Designing a minibinder against parvalbumin

The target is parvalbumin, with this sequence: MSLTSILSADAIDCALKDCQAPDSFSPKKFFQLCGMTKKSPQDVKNIFNILDNDASGFIEEDELKFFLQRFSGGARVLTDKETKAFLAAADDDSDGKIGAEEFQAMVLS

We start from this minibinder: SNNNANLTAEEEIELRYLFNRTMYLVEKIRKLGASERDIRAIMALVEAYRRTRSARILKEAIMLAKRVKRRLLAQ

This is the structural model for those sequences.
């Protein structure tokens, strides 16, 4: 299952264009623009499983650093500031990883 | 328009993503003081990936790099 089977390709393109500039990425705004916030909890869980490339049950910092590249191969790398803010937005209390429930809460909150 | 002979867009995105993650992790462990032996072991897997275009080999490289990182952070 691919991200475009759940999210509109046009919405993805809009979200990527909105955050092209370094340090302009906001997780909340990106989720809204790509249509993720309008999806069911099950759709968001399916998106999490796609993003969890290692099937570890967690999204880690290096996966967040290259988050936009999961949506387009030519997308930019997040800055360290953006990556830290992304991780912090998930309220991860343990080890710098984002679990499925934390991801869903971040997207749908 | 093309099929398996030209890898799907999703497959190419995945390989690029895995490669970029691998190189990021190599840079990170260098800054943490990884030995040249560890770096060479990971880069040998990167070279094997370049010859084979195997996502599995990149995932092995990522796993090895993360193991080195955990060891260095535990010092």
């Amino acid at each position: 299952m691919s991200l475009t089977s759940i999210l509109s390709a046009d919405a993805i393109d809009c979200a990527l264009k909105d955050c092209q500039a370094p340090d302009s990425f906001s997780p909340k705004k990106f989720f809204q623009l790509c249509g993720m916030t309008k999806k069911s909890p099950q759709d968001v869980k399916n998106i999490f499983n796609i993003l969890d490339n290692d099937a570890s049950g967690f999204i880690e910092e290096d996966e967040l650093k290259f988050f936009l590249q999961r949506f387009s191969g030519g997308a930019r790398v997040l800055t360290d500031k953006e990556t830290k803010a992304f991780l912090a937005a998930a309220d991860d209390d343990s080890d710098g990883k984002i679990g499925a429930e934390e991801f869903q809460a971040m997207v749908l909150s | 328009s093309n099929n398996n002979a030209n890898l799907t867009a999703e497959e190419e995105i995945e390989l690029r993503y895995l490669f970029n993650r691998t190189m990021y992790l190599v840079e990170k462990i260098r800054k943490l003081g990884a030995s040249e032996r560890d770096i060479r072991a990971i880069m040998a897997l990167v070279e094997a990936y370049r010859r084979t275009r195997s996502a599995r080999i990149l995932k092995e490289a990522i796993m090895l790099a993360k193991r080195v990182k955990r060891r260095l952070l535990a010092q």

Every structure and every change in binding described here is a computed prediction, and none has been measured.

Our first variant is L64I, on the binder's third helix, where the leucine has no steady contact with the target. Predicted affinity stays about level. Isoleucine finds no partner either, which probably explains why, and the starting design remains the incumbent, our best so far.

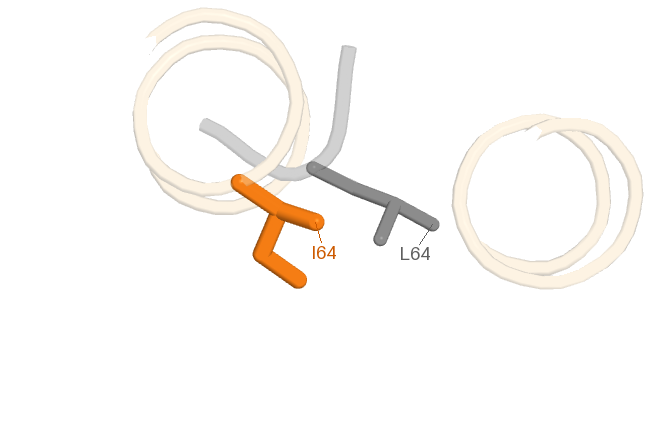
L64I, with no target residue near enough to draw; close-ups show old side chains in gray, new ones in orange and target residues in blue. Here and below, any dashes link polar atoms that lie close in one sampled model; a bond that most other predictions lack is treated as absent in the text.

Next comes E10L/K66Y/K69N. Binder E10 grazes target S2 and T4, K66 forms salt bridges with target D54, E60 and D62, and K69 has no steady partner. Predicted affinity falls sharply, and the binder can no longer be placed with confidence. Taking a positive charge away from three carboxylates is a likely cause, though the replacements are not separated.

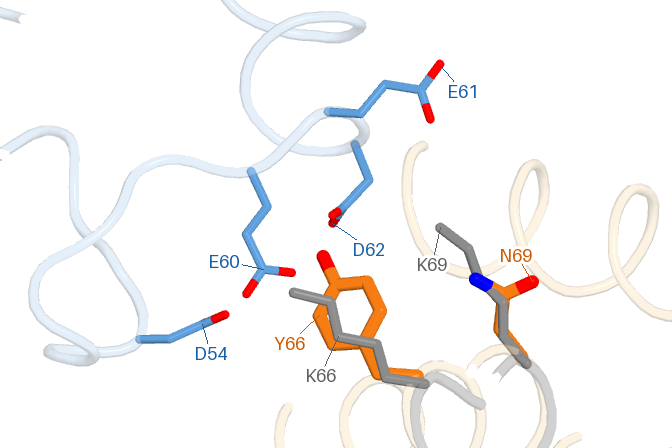
K66Y and K69N, overlaid on the incumbent's pose, with target D54, E60, E61 and D62.

I13G/Y17H/Y24Q changes the first helix. Binder I13 brushes target Q69 and G73, Y17 lies against target N53, F66 and R70, and Y24 against target D62, K65 and F66. The result is a large fall in predicted affinity, with no reliable binding arrangement. Shrinking both tyrosines may uncover target F66, and glycine may loosen the helix.

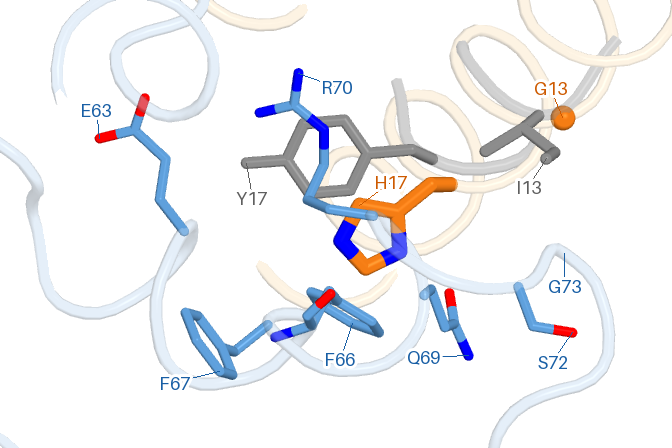
Y17H and I13G, overlaid on the incumbent's pose, with target F66, Q69, R70 and G73.

In Y17Q/L18A/N20T, that same Y17 changes along with L18, which skims target N53, and N20, which touches target F66 and hydrogen-bonds to Q69. Predicted affinity drops steeply, and the docking becomes uncertain. Plausibly glutamine cannot supply the ring's broad surface, while threonine is too short for the hydrogen bond.

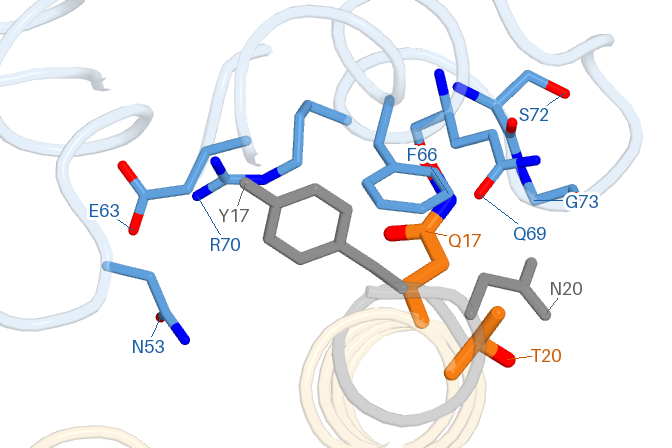
Y17Q and N20T beside target N53, F66, Q69 and R70.

Now take N20D alone, turning the amide beside target F66 and Q69 into a carboxylate. Predicted affinity rises, and this becomes the incumbent. Aspartate keeps both contacts, while binder R21 gains a hydrogen bond to target N53 and binder K69 a salt bridge to target E61. A charged acceptor may hold target Q69 more firmly without disturbing the fit.

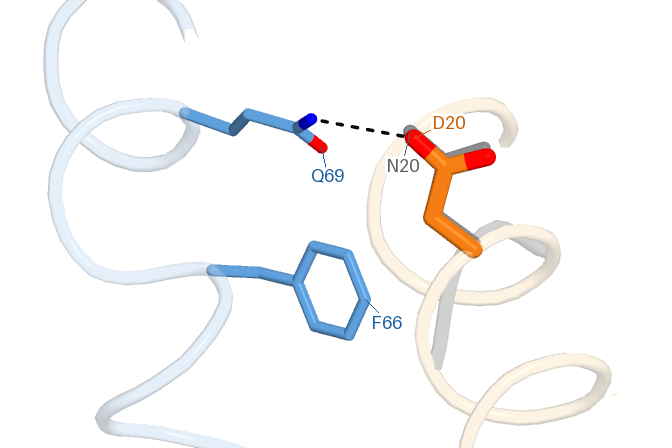
N20D beside target F66 and Q69.

On that background comes Y24W/A44S/A48L. Here Y24 hydrogen-bonds to target E61 and rests on D62, K65 and F66; the two alanines, on the second helix, make no lasting target contact. Predicted affinity hardly moves, so the incumbent stays. Tryptophan lies against all four target residues, perhaps making up for the lost hydrogen bond, and neither S44 nor L48 engages the target.

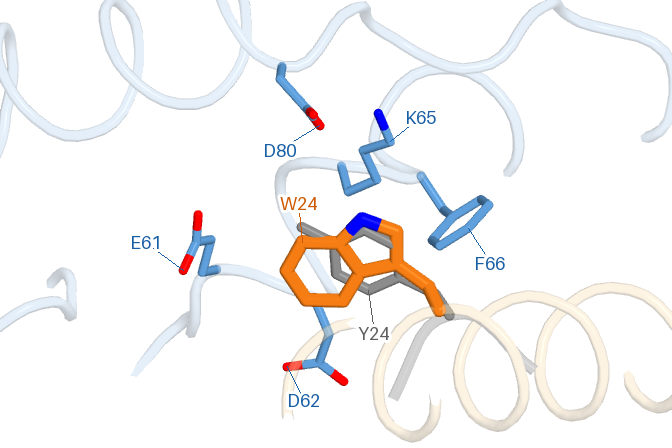
Y24W among target E61, D62, K65 and F66.

Y17E/R21Q/L25R replaces the tyrosine over target F66 and two residues farther along its helix. R21 forms salt bridges with target D54, D62 and E63 and also contacts N53 and F66; binder L25 leans on target D62. Predicted affinity falls a long way, leaving no dependable pose. Removing an arginine and adding an acid probably suits this acidic surface poorly, on top of losing the ring.

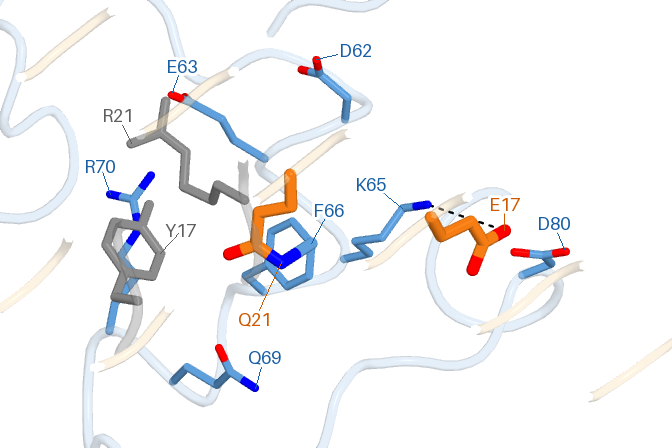
R21Q and Y17E with target D62, E63, F66 and R70.

Consider E10T/Y24H/K69N. Binder E10 lightly touches target S2, Y24 spans target E61, D62, K65 and F66, and K69 pairs with target E61. There is a heavy fall in predicted affinity, and the binder's placement is unclear. Histidine may cover the tyrosine's patch poorly, but the other replacements could contribute.

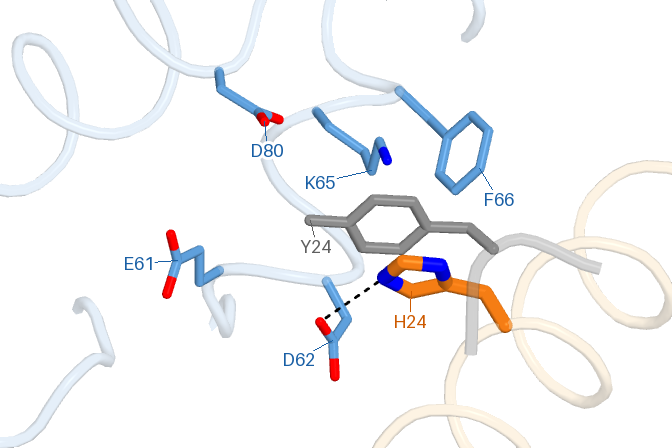
Y24H among target E61, D62, K65 and F66.

K69L changes only that third-helix lysine paired with target E61. Predicted affinity is essentially unchanged, and we keep the incumbent. Leucine makes no steady contact, so the salt bridge appears dispensable, as exposed ones often are. That turns suspicion toward Y24H in the previous variant.

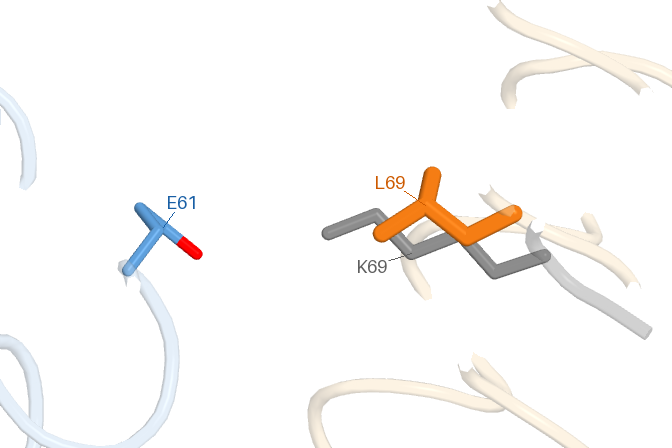
K69L near target E61.

With E10H/I13N/Y17H, we alter E10 at the fringe near target S2, I13 against target G73, and Y17 against target N53, F66 and R70. Predicted affinity falls. H10 has no steady partner, N13 still meets target G73, and H17 keeps target F66 and R70 but loses N53. Salt bridges shift elsewhere, and the binder's own R70 approaches the like-charged target K97. Both the smaller ring and that repulsion may matter.

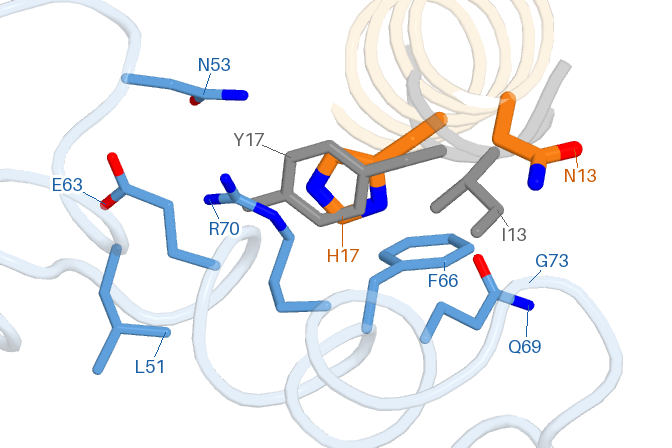
Y17H and I13N with target N53, F66, R70 and G73.

E14Q/F19Y/D20N involves E14, here just brushing target N53, F19, which lacks a steady contact, and D20, beside target F66 and Q69. Predicted affinity falls markedly. N20 retains the local contacts, but three links disappear: binder R21 to target N53, binder K66 to target D62, and binder K69 to target E61. Undoing the earlier aspartate replacement is probably part of the cost.

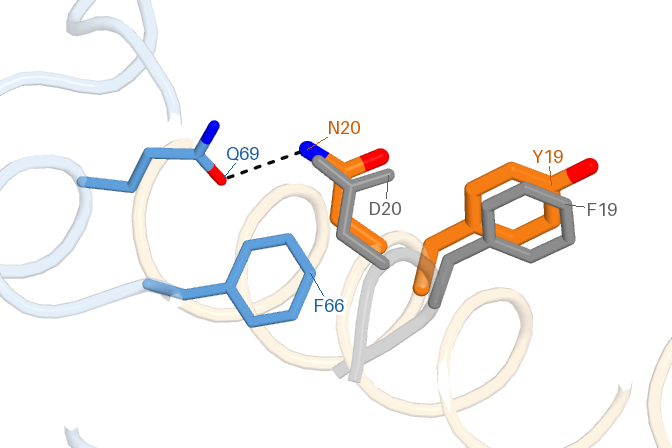
D20N and F19Y with target F66 and Q69.

We turn to I13M/Y24W/E60R. I13 sits against target G73, Y24 hydrogen-bonds to target E61 and covers the neighboring patch, and the binder's E60, on the third helix, has no regular target contact. Predicted affinity rises, and all three replacements enter the incumbent. M13 reaches target S72 as well as G73, W24 covers target E61, D62, K65 and F66, and R60 stays unengaged. Methionine's longer reach is an appealing explanation, since W24 appeared earlier without a gain, but nothing isolates it.

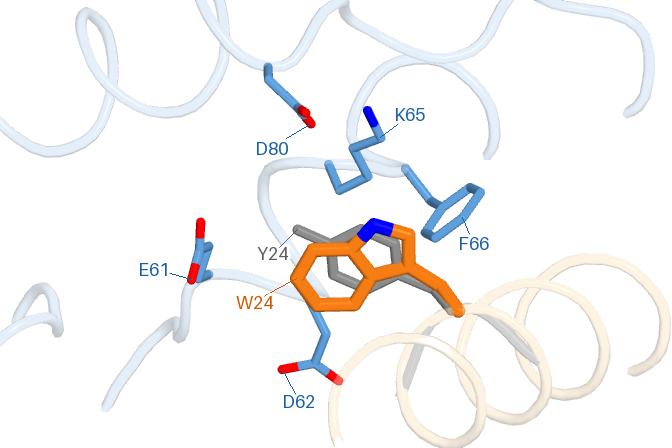
Y24W with target E61, D62, K65 and F66.

L64I returns on this new background, where the leucine still has no target partner. Predicted affinity holds roughly steady, and the incumbent stands. Isoleucine also stays out of contact. Binder E14 loses a hydrogen bond to target N53, apparently at little cost.

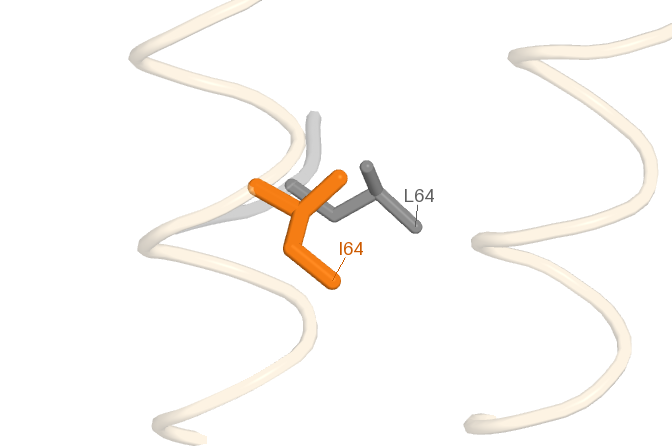
L64I, with no target residue close enough to show.

E14N directly replaces that glutamate, which in the incumbent hydrogen-bonds to target N53. We see no real change in predicted affinity, and E14 stays. The shorter asparagine only grazes target N53, again suggesting that this bond contributes little.

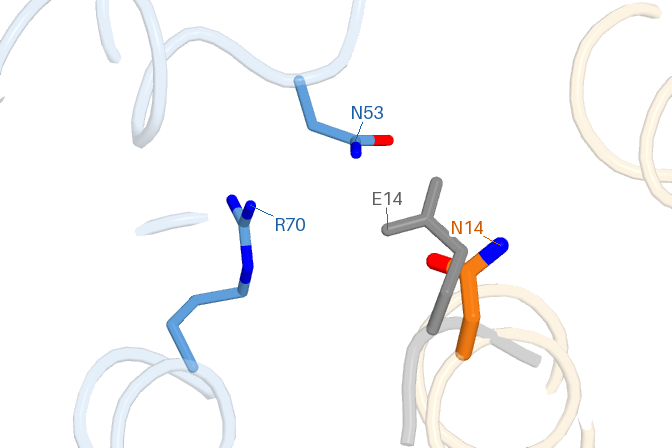
E14N near target N53 and R70.

Y17D/D20W/W24F changes three residues that all touch target F66, with D20 also bonded to target Q69. Predicted affinity plunges, and no trustworthy complex emerges. Aspartate probably cannot stand in for the ring at 17, and tryptophan may crowd position 20. We cannot judge phenylalanine at 24 in this company.

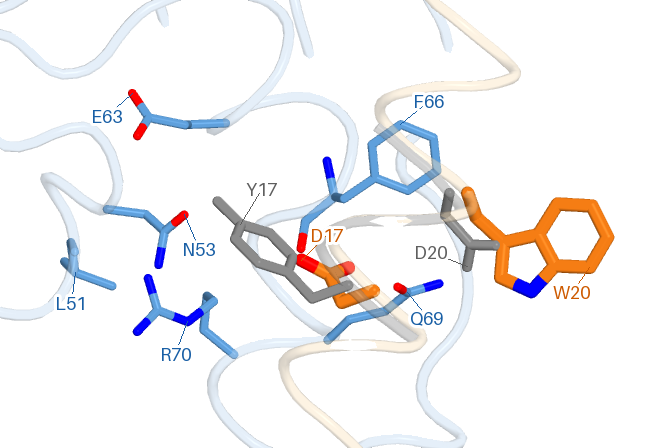
Y17D and D20W, overlaid on the incumbent's pose, with target N53, F66, Q69 and R70.

Y17A, by itself, trims the side chain lying on target N53, F66 and R70 to a methyl group. The fall in predicted affinity is large, and the binder has no well-defined position. This isolates the tyrosine's importance. Its ring likely anchors the helix against the target's phenylalanine and the long side chain of its arginine.

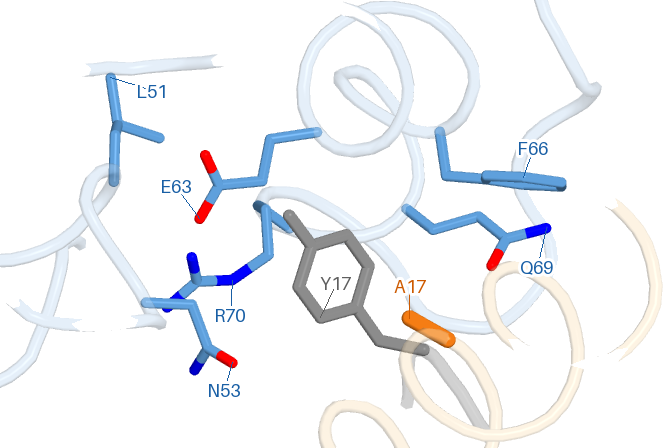
Y17A, overlaid on the incumbent's pose, with target N53, F66 and R70.

In L18T/D20N/W24Y, L18 starts out scarcely touching target N53, D20 meets target F66 and Q69, and W24 covers target E61, D62, K65 and F66. Predicted affinity falls steeply. Yet T18 and N20 keep their predecessors' contacts, Y24 hydrogen-bonds to target E61, and binder E14 gains a salt bridge to target R70. The contacts do not explain the loss, although both variants that restore N20 fare badly.

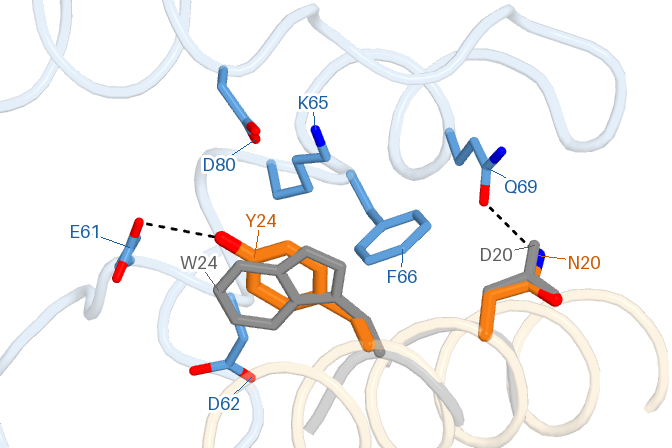
W24Y and D20N with target E61, D62, K65, F66 and Q69.

Y17H/I62R/K66E combines a change to the tyrosine over target F66 with two on the third helix. Binder I62 skims target D54 and D62, while binder K66 bridges to those acids and target E60. Predicted affinity drops far below the incumbent's, with no convincing pose. Glutamate facing three acids should be repelled, probably compounding the loss of tyrosine.

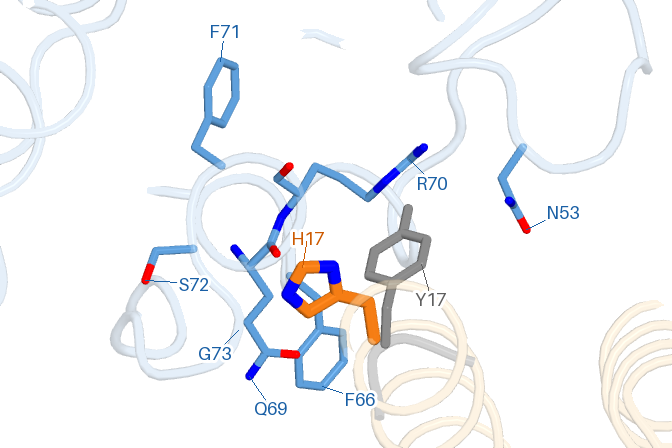
Y17H, overlaid on the incumbent's pose, with target N53, F66, Q69 and R70.

Now consider E12R/W24Y/A48L. Neither E12 nor A48 has a steady target contact, and W24 rests on target E61, D62, K65 and F66. Predicted affinity rises, giving us a new incumbent. Y24 keeps all four contacts and adds a hydrogen bond to target E61, while R12 and L48 find no partners. Binder R16 gains a hydrogen bond to the backbone of target G73, and binder E14 loses its bond to target N53. The new bonds or the added positive charge may help, but no single replacement can take the credit.

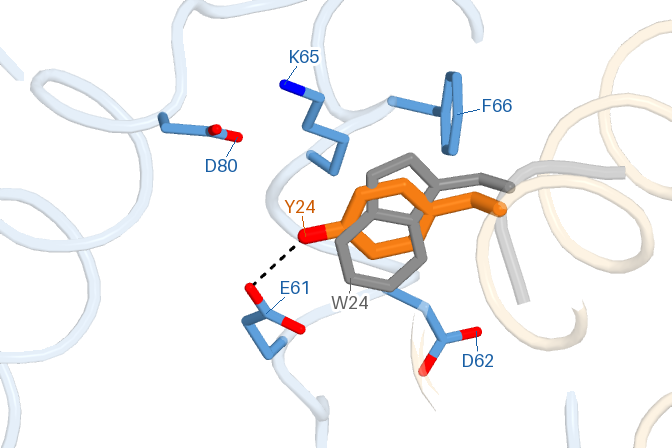
W24Y among target E61, D62, K65 and F66.

That incumbent is the best design overall. It carries E12R/I13M/N20D/A48L/E60R, and its predicted affinity is far above that of the starting design.

Here is its sequence: SNNNANLTAEERMELRYLFDRTMYLVEKIRKLGASERDIRAIMALVELYRRTRSARILKRAIMLAKRVKRRLLAQ

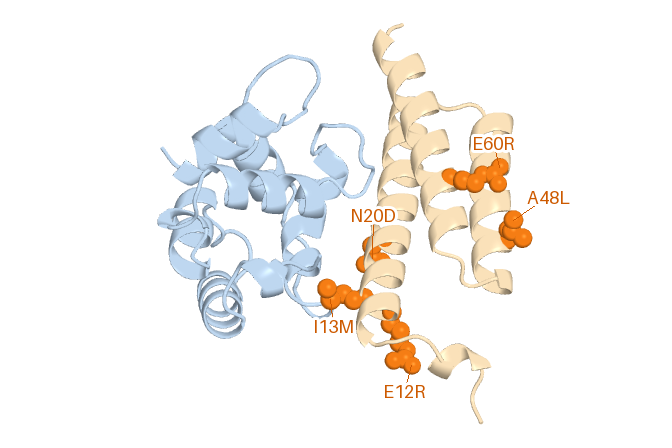
The whole final complex, with the target pale blue, the binder pale orange and side chains that differ from the start as orange spheres.

So what does parvalbumin want from a binder? The predictions favor a helix that surrounds target F66 with binder positions 17, 20, 21 and 24. Tyrosine at 17 has the clearest support, since every variant replacing it loses predicted affinity. Position 20 does better with aspartate than asparagine, facing target Q69. Position 24 suits a large aromatic, either tryptophan or tyrosine, the latter also bonding to target E61. Methionine at 13 and arginine at 16 extend the modelled interface onto the target's loop around G73, though their separate worth is untested.

The predictions also favor keeping positive side chains, binder R21 and K66, opposite the target's acidic cluster of D54, E60, D62 and E63, although that evidence comes from combined replacements. Binder K28 adds a salt bridge to target E61 in the final model, while binder positions 14, 64 and 69 tolerate the single replacements tried. What the predictions discourage is shrinking the ring at 17, neutralizing the aspartate at 20, putting smaller polar residues at 24, and removing or reversing the positive charges that face the acidic cluster.